# A minibinder at the helix and strand of a Roadblock/LAMTOR2 domain

A phenylalanine projects from a helix in the middle of this binding site, with a β-strand beside it and a charged loop linking the two. The target is a Roadblock/LAMTOR2 domain-containing protein from Tylenchomorpha, possibly a single domain of it.

Target sequence: MLKTRALDAFLGEVVGGGVAGIVLFNKDGLTVSRALDNSRGGGNVYSALLANIWETFERHGVRDELKEVVIGCENGTVVLTRVASMLLAVLGTEDAPLGVLLVKLHALVDQLKIPLSAIST

Starting minibinder, 67 residues: NNKIVYRFLKENKEPKGKKEGGSIVILVSLSTDRSEEELIKLAEEREKEKKKLLGNDKVIVFIRVVN

Computed backbone of the complex, before any changes:
């Protein structure tokens, strides 16, 4: 399950129906796996920006634990969270309801948490 | 035990992650023991930072407390 091709295929099953893409990446912005509705290769650009955004909301010193970031703009919505030692983003189309994106995000976290914990040690 | 910070509650609406007119709405969900007053200040600080980072004067940051 943890081979890159298998993980890409797994994420690809979730794309569609308001989900324009899914990106799994580390906190340095390096993409580990992705599935995109469009093959133009925007995943690395998105992951670097999203990792930067996550870092600037994350706080050291432990009063706050960042759980989730939702970014809404005219072109769509991004929902972003941590899973194991990585970051997971679901990219929504302009028409995608936020609740649908969050449900899919949380379902993916639940399915990936154990597999990704095994490789992040 | 989910709650939304005063600034969002004052408008009496939860943001939907979208906006109109080129605005960027960022909803940040935190597990935290900060007071409501501290969270309002934090949201304002983060909003200012993200306006600079994204080059967009219409960035709005909301904080949601989750437990």
């Amino acid at each position: 399950m943890l081979k890159t091709r298998a993980l890409d295929a797994f994420l690809g099953e979730v794309v569609g129906g308001g989900v324009a893409g899914i990106v799994l990446f580390n906190k340095d912005g390096l993409t580990v796996s992705r599935a995109l509705d469009n093959s133009r290769g925007g995943g690395n650009v998105y992951s670097a920006l999203l990792a930067n955004i996550w870092e600037t909301f994350e706080r050291h010193g432990v009063r706050d634990e960042l759980k989730e970031v939702v970014i809404g703009c005219e072109n769509g919505t991004v929902v972003l969270t941590r899973v194991a030692s990585m970051l997971l983003a679901v990219l929504g189309t302009e028409d995608a309801p936020l609740g649908v994106l969050l449900v899919k995000l949380h379902a993916l976290v639940d399915q990936l948490k154990i597999p990704l914990s095994a490789i992040s040690t | 035990n989910n709650k939304i910070v005063y600034r969002f509650l004052k408008e009496n609406k939860e943001p939907k992650g979208k906006k109109e007119g080129g605005s960027i709405v960022i909803l940040v969900s935190l597990s935290t023991d900060r007071s409501e007053e501290e969270l309002i200040k934090l949201a304002e600080e983060r909003e200012k930072e993200k306006k600079k980072l994204l080059g967009n004067d219409k960035v709005i940051v909301f904080i949601r407390v989750v437990n």

Every structure and binding effect here is computed rather than measured.

In the starting model, the binder's first strand pairs with the target's strand from Glu65 to Gly72. The binder loop that follows meets the target's Arg63 and Asp64, and the binder's helix lies across the target's Phe57. Each step mutates the running best, the top-ranked binder so far, and is compared with it.

## The helix face and the paired strand

Step 1. Engineered into the starting design, the R46F mutation is predicted to tighten binding. Arg46, on the binder's helix, rests against the target's Phe57 but brings a positive charge near the target's Arg59. Phe46 keeps the Phe57 contact and also reaches the target's His60. The gain plausibly comes from removing a repulsion while placing a ring among other rings. R46F is carried forward.

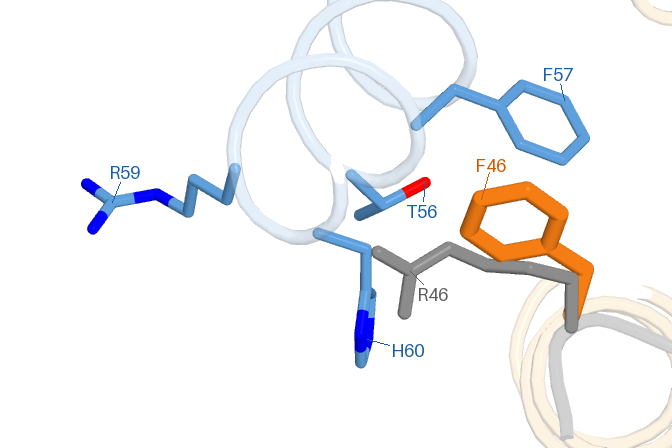
R46F, with the old side chain in gray, the new one in orange, and target residues Thr56, Phe57, Arg59 and His60 in blue. Each close-up shows one of several predicted models, with close polar atoms joined by dashes; the text counts only contacts that most of the models share.

Step 2. The expected effect of V25T+L54V is that binding gets weaker. On the binder's first strand, Thr25 keeps valine's backbone hydrogen bond to the target's Gly72. On the helix, shortening Leu54 to valine gives up contact with the target's Leu49 and Ile53, although a salt bridge appears between binder Glu49 and target Arg59. The lost hydrophobic packing is the likelier cause, but this step cannot separate the mutations. Both are dropped.

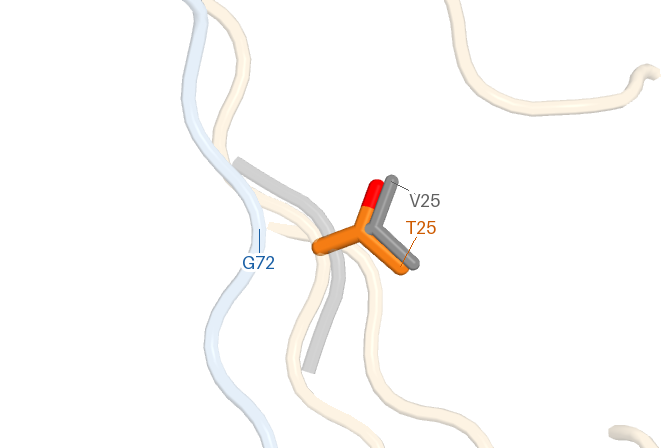
V25T beside the target's Gly72.

Step 3. V25F seems to help binding in the prediction. The backbone bond to the target's Gly72 remains, and the larger side chain now lies over Gly72 and the target's Val70. Glycine leaves open space on the face of a sheet, which an aromatic ring from the neighboring strand can cover, and that may be the benefit in this pose. V25F joins the running best.

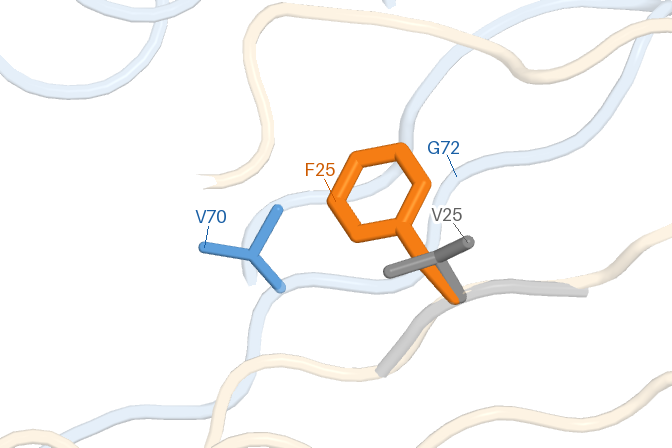
V25F with the target's Val70 and Gly72.

Step 4. Under V61I, the computed affinity moves downward. Val61, on the binder's second strand, touches the target's Phe57 in the starting design but has no stable target contact by now. Isoleucine only grazes that ring. These contacts do not explain the loss, and valine stays.

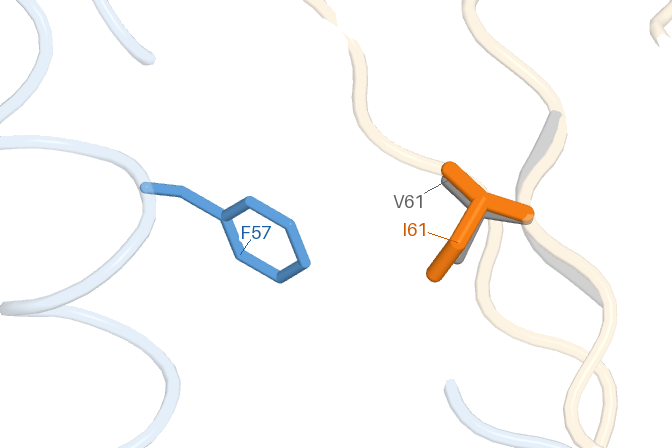
V61I near the target's Phe57.

## The loops and the surroundings of the target's Phe57

Step 5. T32R is predicted to reduce affinity. Thr32, in the loop after the binder's first strand, sits against the target's Asp64 and hydrogen-bonds to it. Arginine forms a salt bridge with the target's Glu65 instead. Other contacts appear nearby, but binder Leu30 leaves Asp64 and binder Asp33 loses its salt bridge to the target's Arg63. A new charge pair apparently cannot repay the loss of a short, well-placed polar group. Thr32 stays.

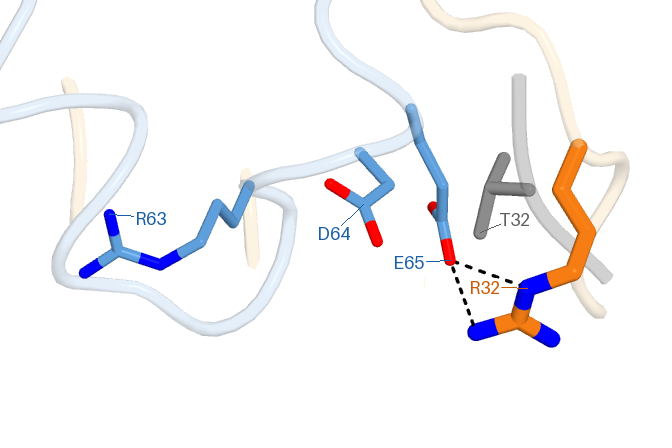
T32R with the target's Arg63, Asp64 and Glu65.

Step 6. The K10F+K50A variant's modelled affinity rises above the running best. In a binder loop, Lys10 has no regular partner, whereas Phe10 settles against the target's Cys73. On the helix, Ala50 keeps lysine's contact with the target's Phe57 but gives up the target's Ile53 and a hydrogen bond to its Thr56. The binder shifts, bringing its Glu49 against Thr56 and its Leu53 against the target's Asn52 and Thr56. The ring may add a hydrophobic anchor, and the small alanine may let the helix seat more closely, but neither can be credited alone. Both are carried forward.

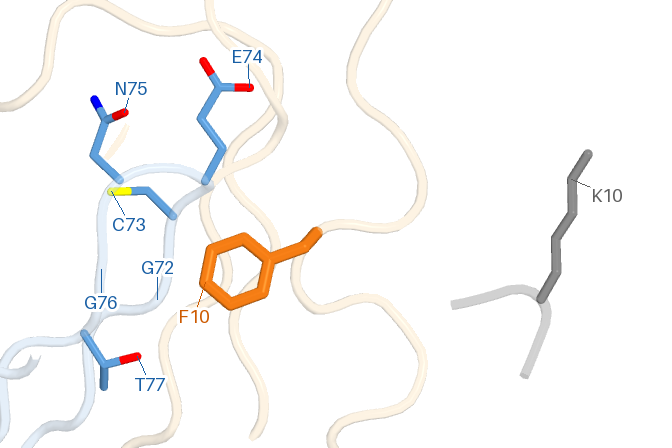
K10F, with the old binder laid onto the new pose, beside target residues Gly72 through Thr77.

Step 7. Introduced into the running best, V61L is expected to preserve binding. Leucine reaches from the second strand to the target's Phe57, which valine does not reliably touch, and the binder moves. An added contact need not be a net gain, and the mutation is not kept.

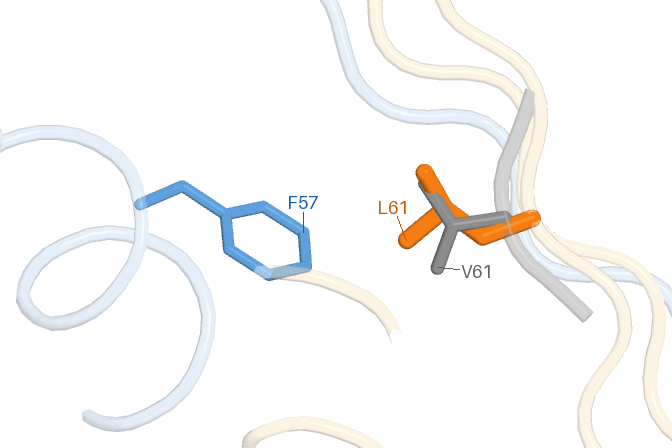
V61L near the target's Phe57.

Step 8. The predicted effect of K3L+V61L is that binding gets neither stronger nor weaker. Binder loop position 3 makes no lasting target contact as either residue. Leu61 again meets the target's Phe57, while binder Ile26 loses its contact with that ring, so one contact may simply replace another. Neither mutation is kept.

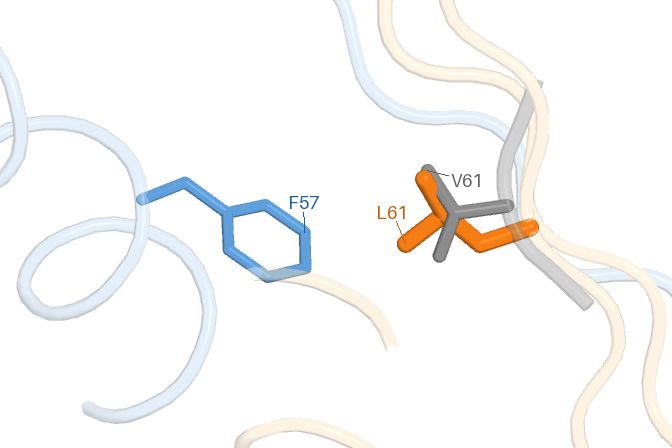
V61L, from the K3L+V61L variant, with the target's Phe57.

Step 9. K13H+T32Y seems to hurt binding in the model. Binder loop position 13 has no consistent partner before or after. Tyr32 lies against the target's Glu65 and gives up threonine's hydrogen bond to the target's Asp64. As the pose changes, binder Arg34 also loses its salt bridge to Asp64 and bonds to the backbone of the target's Gly61. The parallel with step 5 suggests that a bulky residue at position 32 disturbs this loop, though His13 is not tested separately. Both mutations are dropped.

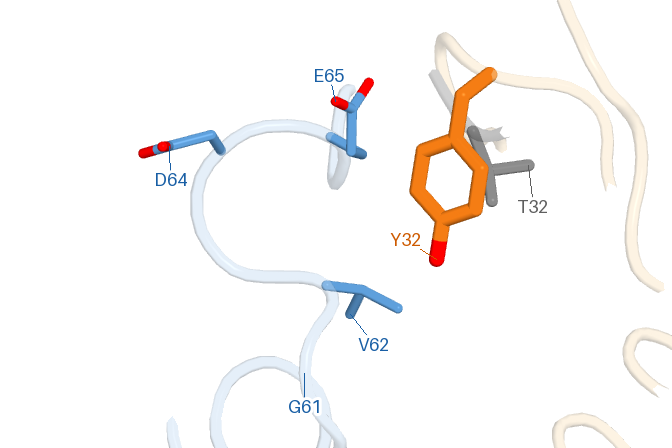
T32Y with the target's Gly61, Val62, Asp64 and Glu65.

## The first strand and the rim of the interface

Step 10. Under I24S, the predicted affinity falls. Ile24, on the binder's first strand, brushes the target's Ile71, Gly72 and Cys73, while serine brushes only Gly72 and Cys73. The binder repositions: its Phe25 regains contact with the target's Val70 and Gly72, but its Leu54 leaves the target's Ile53. Isoleucine favors strand structure and may help hold this segment in place despite its light contacts. It stays.

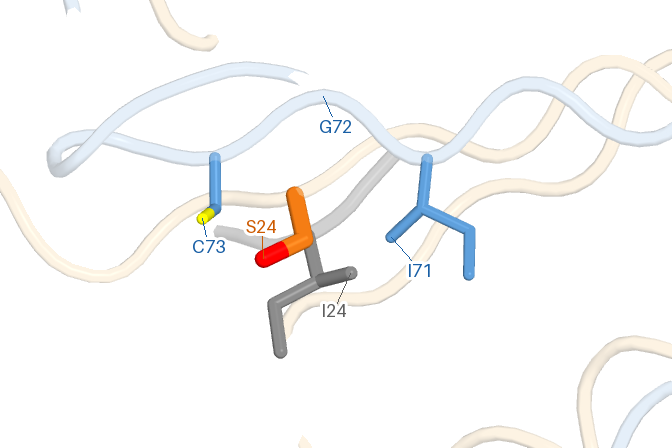
I24S with the target's Ile71, Gly72 and Cys73.

Step 11. G55N is computed to be affinity-neutral. The pose changes, but neither glycine nor asparagine steadily engages the target from this loop after the binder's helix. Gly55 is retained.

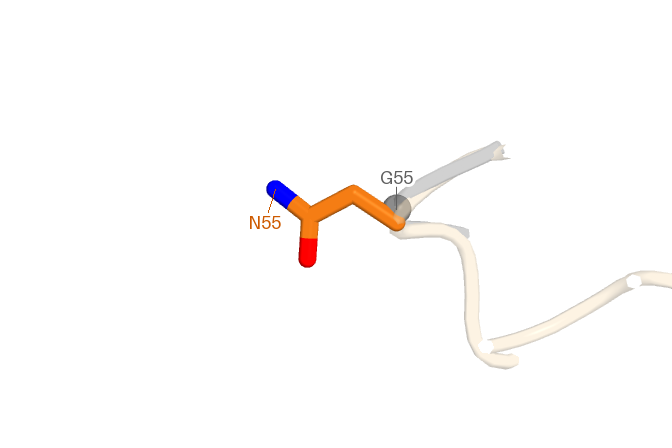
G55N, with no target residue close enough to be drawn.

Step 12. The S23T variant's expected affinity stays level with the running best. Just before the binder's first strand, both residues only skim the target's Gly72 and Cys73. The binder shifts, but the extra methyl group appears to find nothing useful, and Ser23 remains.

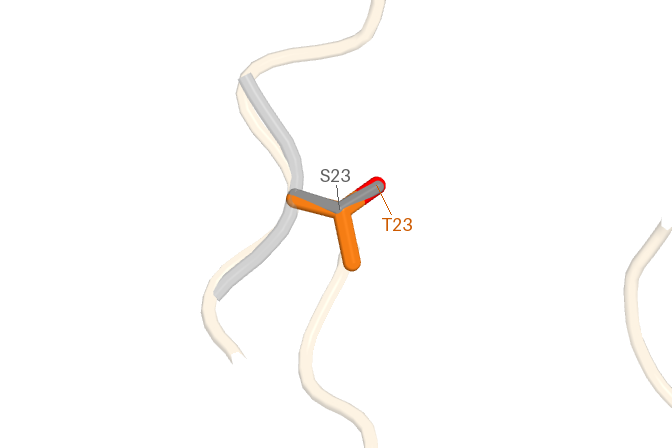
S23T, shown without target residues because none is near enough to draw.

Step 13. Built into the running best, E37K preserves predicted binding. This position on the binder's helix has no stable target contact with either charge, which probably explains why the reversal is tolerated. It is not adopted.

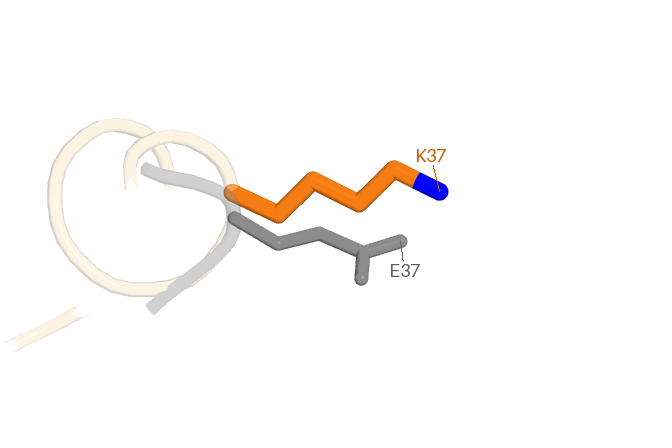
E37K, with no target residue within drawing distance.

Step 14. The modelled effect of F25T is that binding stays about the same. Both residues make the backbone bond to the target's Gly72, and the pose shifts. Compare step 3, where the ring covers the target's Val70 and Gly72: in the current running best that packing is already absent, so there may be little left to lose. A side chain's value can change as the design around it changes. Phe25 stays.

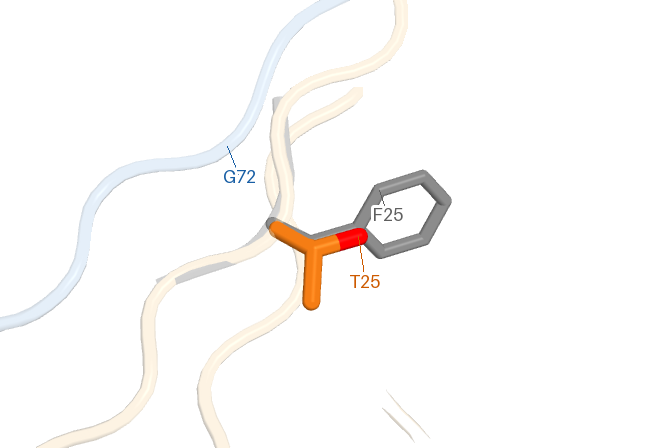
F25T beside the target's Gly72.

Step 15. L27Y seems not to matter for predicted binding. On the binder's first strand, tyrosine keeps leucine's backbone bond to the target's Val70 and adds packing against it. Meanwhile the binder moves, and its Arg64 loses a salt bridge to the target's Glu68. Gain and loss may cancel, and Leu27 is retained.

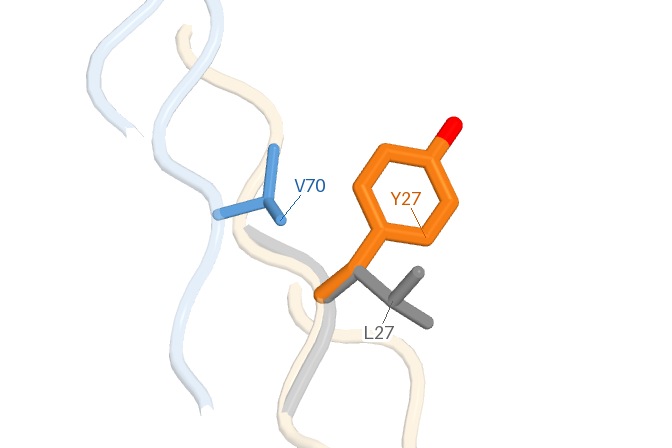
L27Y beside the target's Val70.

## Polar contacts from the target's Thr56 to Asp64

Step 16. Under E49D, the computed affinity hardly moves. Glu49, on the binder's helix, lies against the target's Thr56 and His60. In an adjusted pose, the shorter aspartate still touches Thr56 and hydrogen-bonds to His60. Either acid seems to fit, and Glu49 stays.

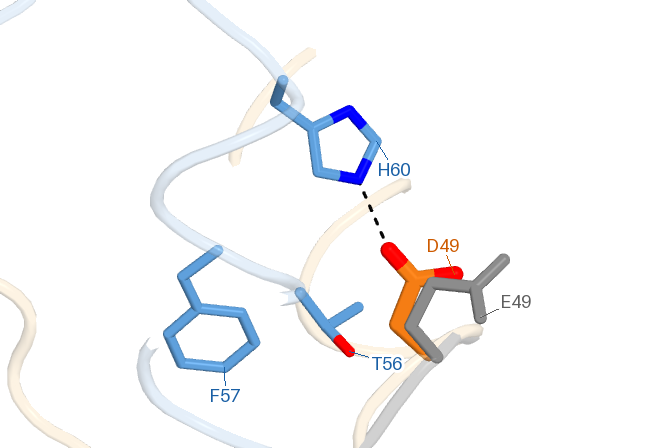
E49D with the target's Thr56, Phe57 and His60.

Step 17. R34Y is predicted to reduce affinity sharply. In the binder's loop, Arg34 rests on the target's Asp64 and forms a salt bridge with it, despite the nearby positive charge of the target's Arg63. Uncharged tyrosine only grazes the target's Gly61 and Val62. The pose shifts, binder Thr32 lets go of Asp64, and binder Glu38 loses its salt bridge to Arg63. Arginine therefore seems to organize a whole polar network, and it stays.

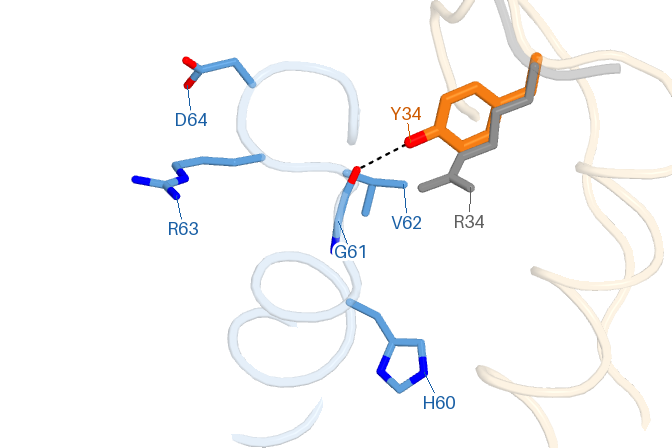
R34Y with target residues His60 through Asp64.

## What this target wants from a binder

The overall best is the design from step 6, carrying K10F+V25F+R46F+K50A. Its predicted binding is far better than that of the starting design, and its interface is modelled with confidence.

Final sequence: NNKIVYRFLFENKEPKGKKEGGSIFILVSLSTDRSEEELIKLAEEFEKEAKKLLGNDKVIVFIRVVN

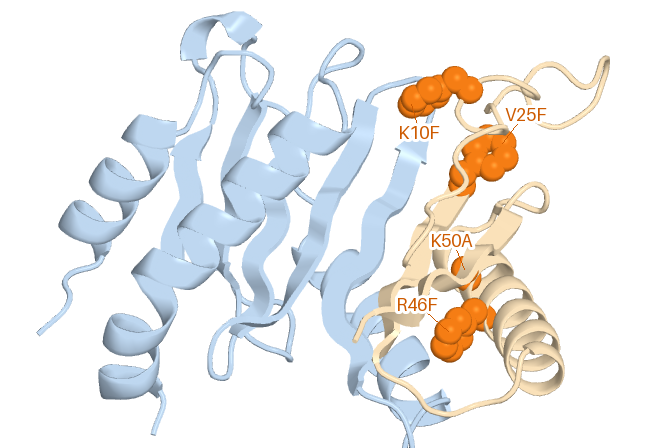
The whole final complex, with the target in pale blue, the binder in pale orange, and side chains that differ from the start as orange spheres.

The predictions favor a binder strand whose positions 25, 27, 29 and 31 pair through the backbone with the target's strand, while hydrophobic Ile26 and Val28 face the target's Phe57. Binder position 24 prefers isoleucine to serine. Positions 25 and 27 tolerate some variation in the final setting.

On the binder's helix, they favor an aromatic residue at 46 against the target's Phe57 and His60, in place of a positive charge near its Arg59. Binder Leu53 and Leu54 cover the target's helix further along, and shortening Leu54 is suspect. A small residue at 50 and a ring at loop position 10 are favored as a pair.

At the target's charged loop, they favor binder Thr32 and Arg34 holding the target's Asp64, with binder Glu38 paired to the target's Arg63. The changes to avoid are bulky residues at 32 and, above all, loss of the arginine at 34.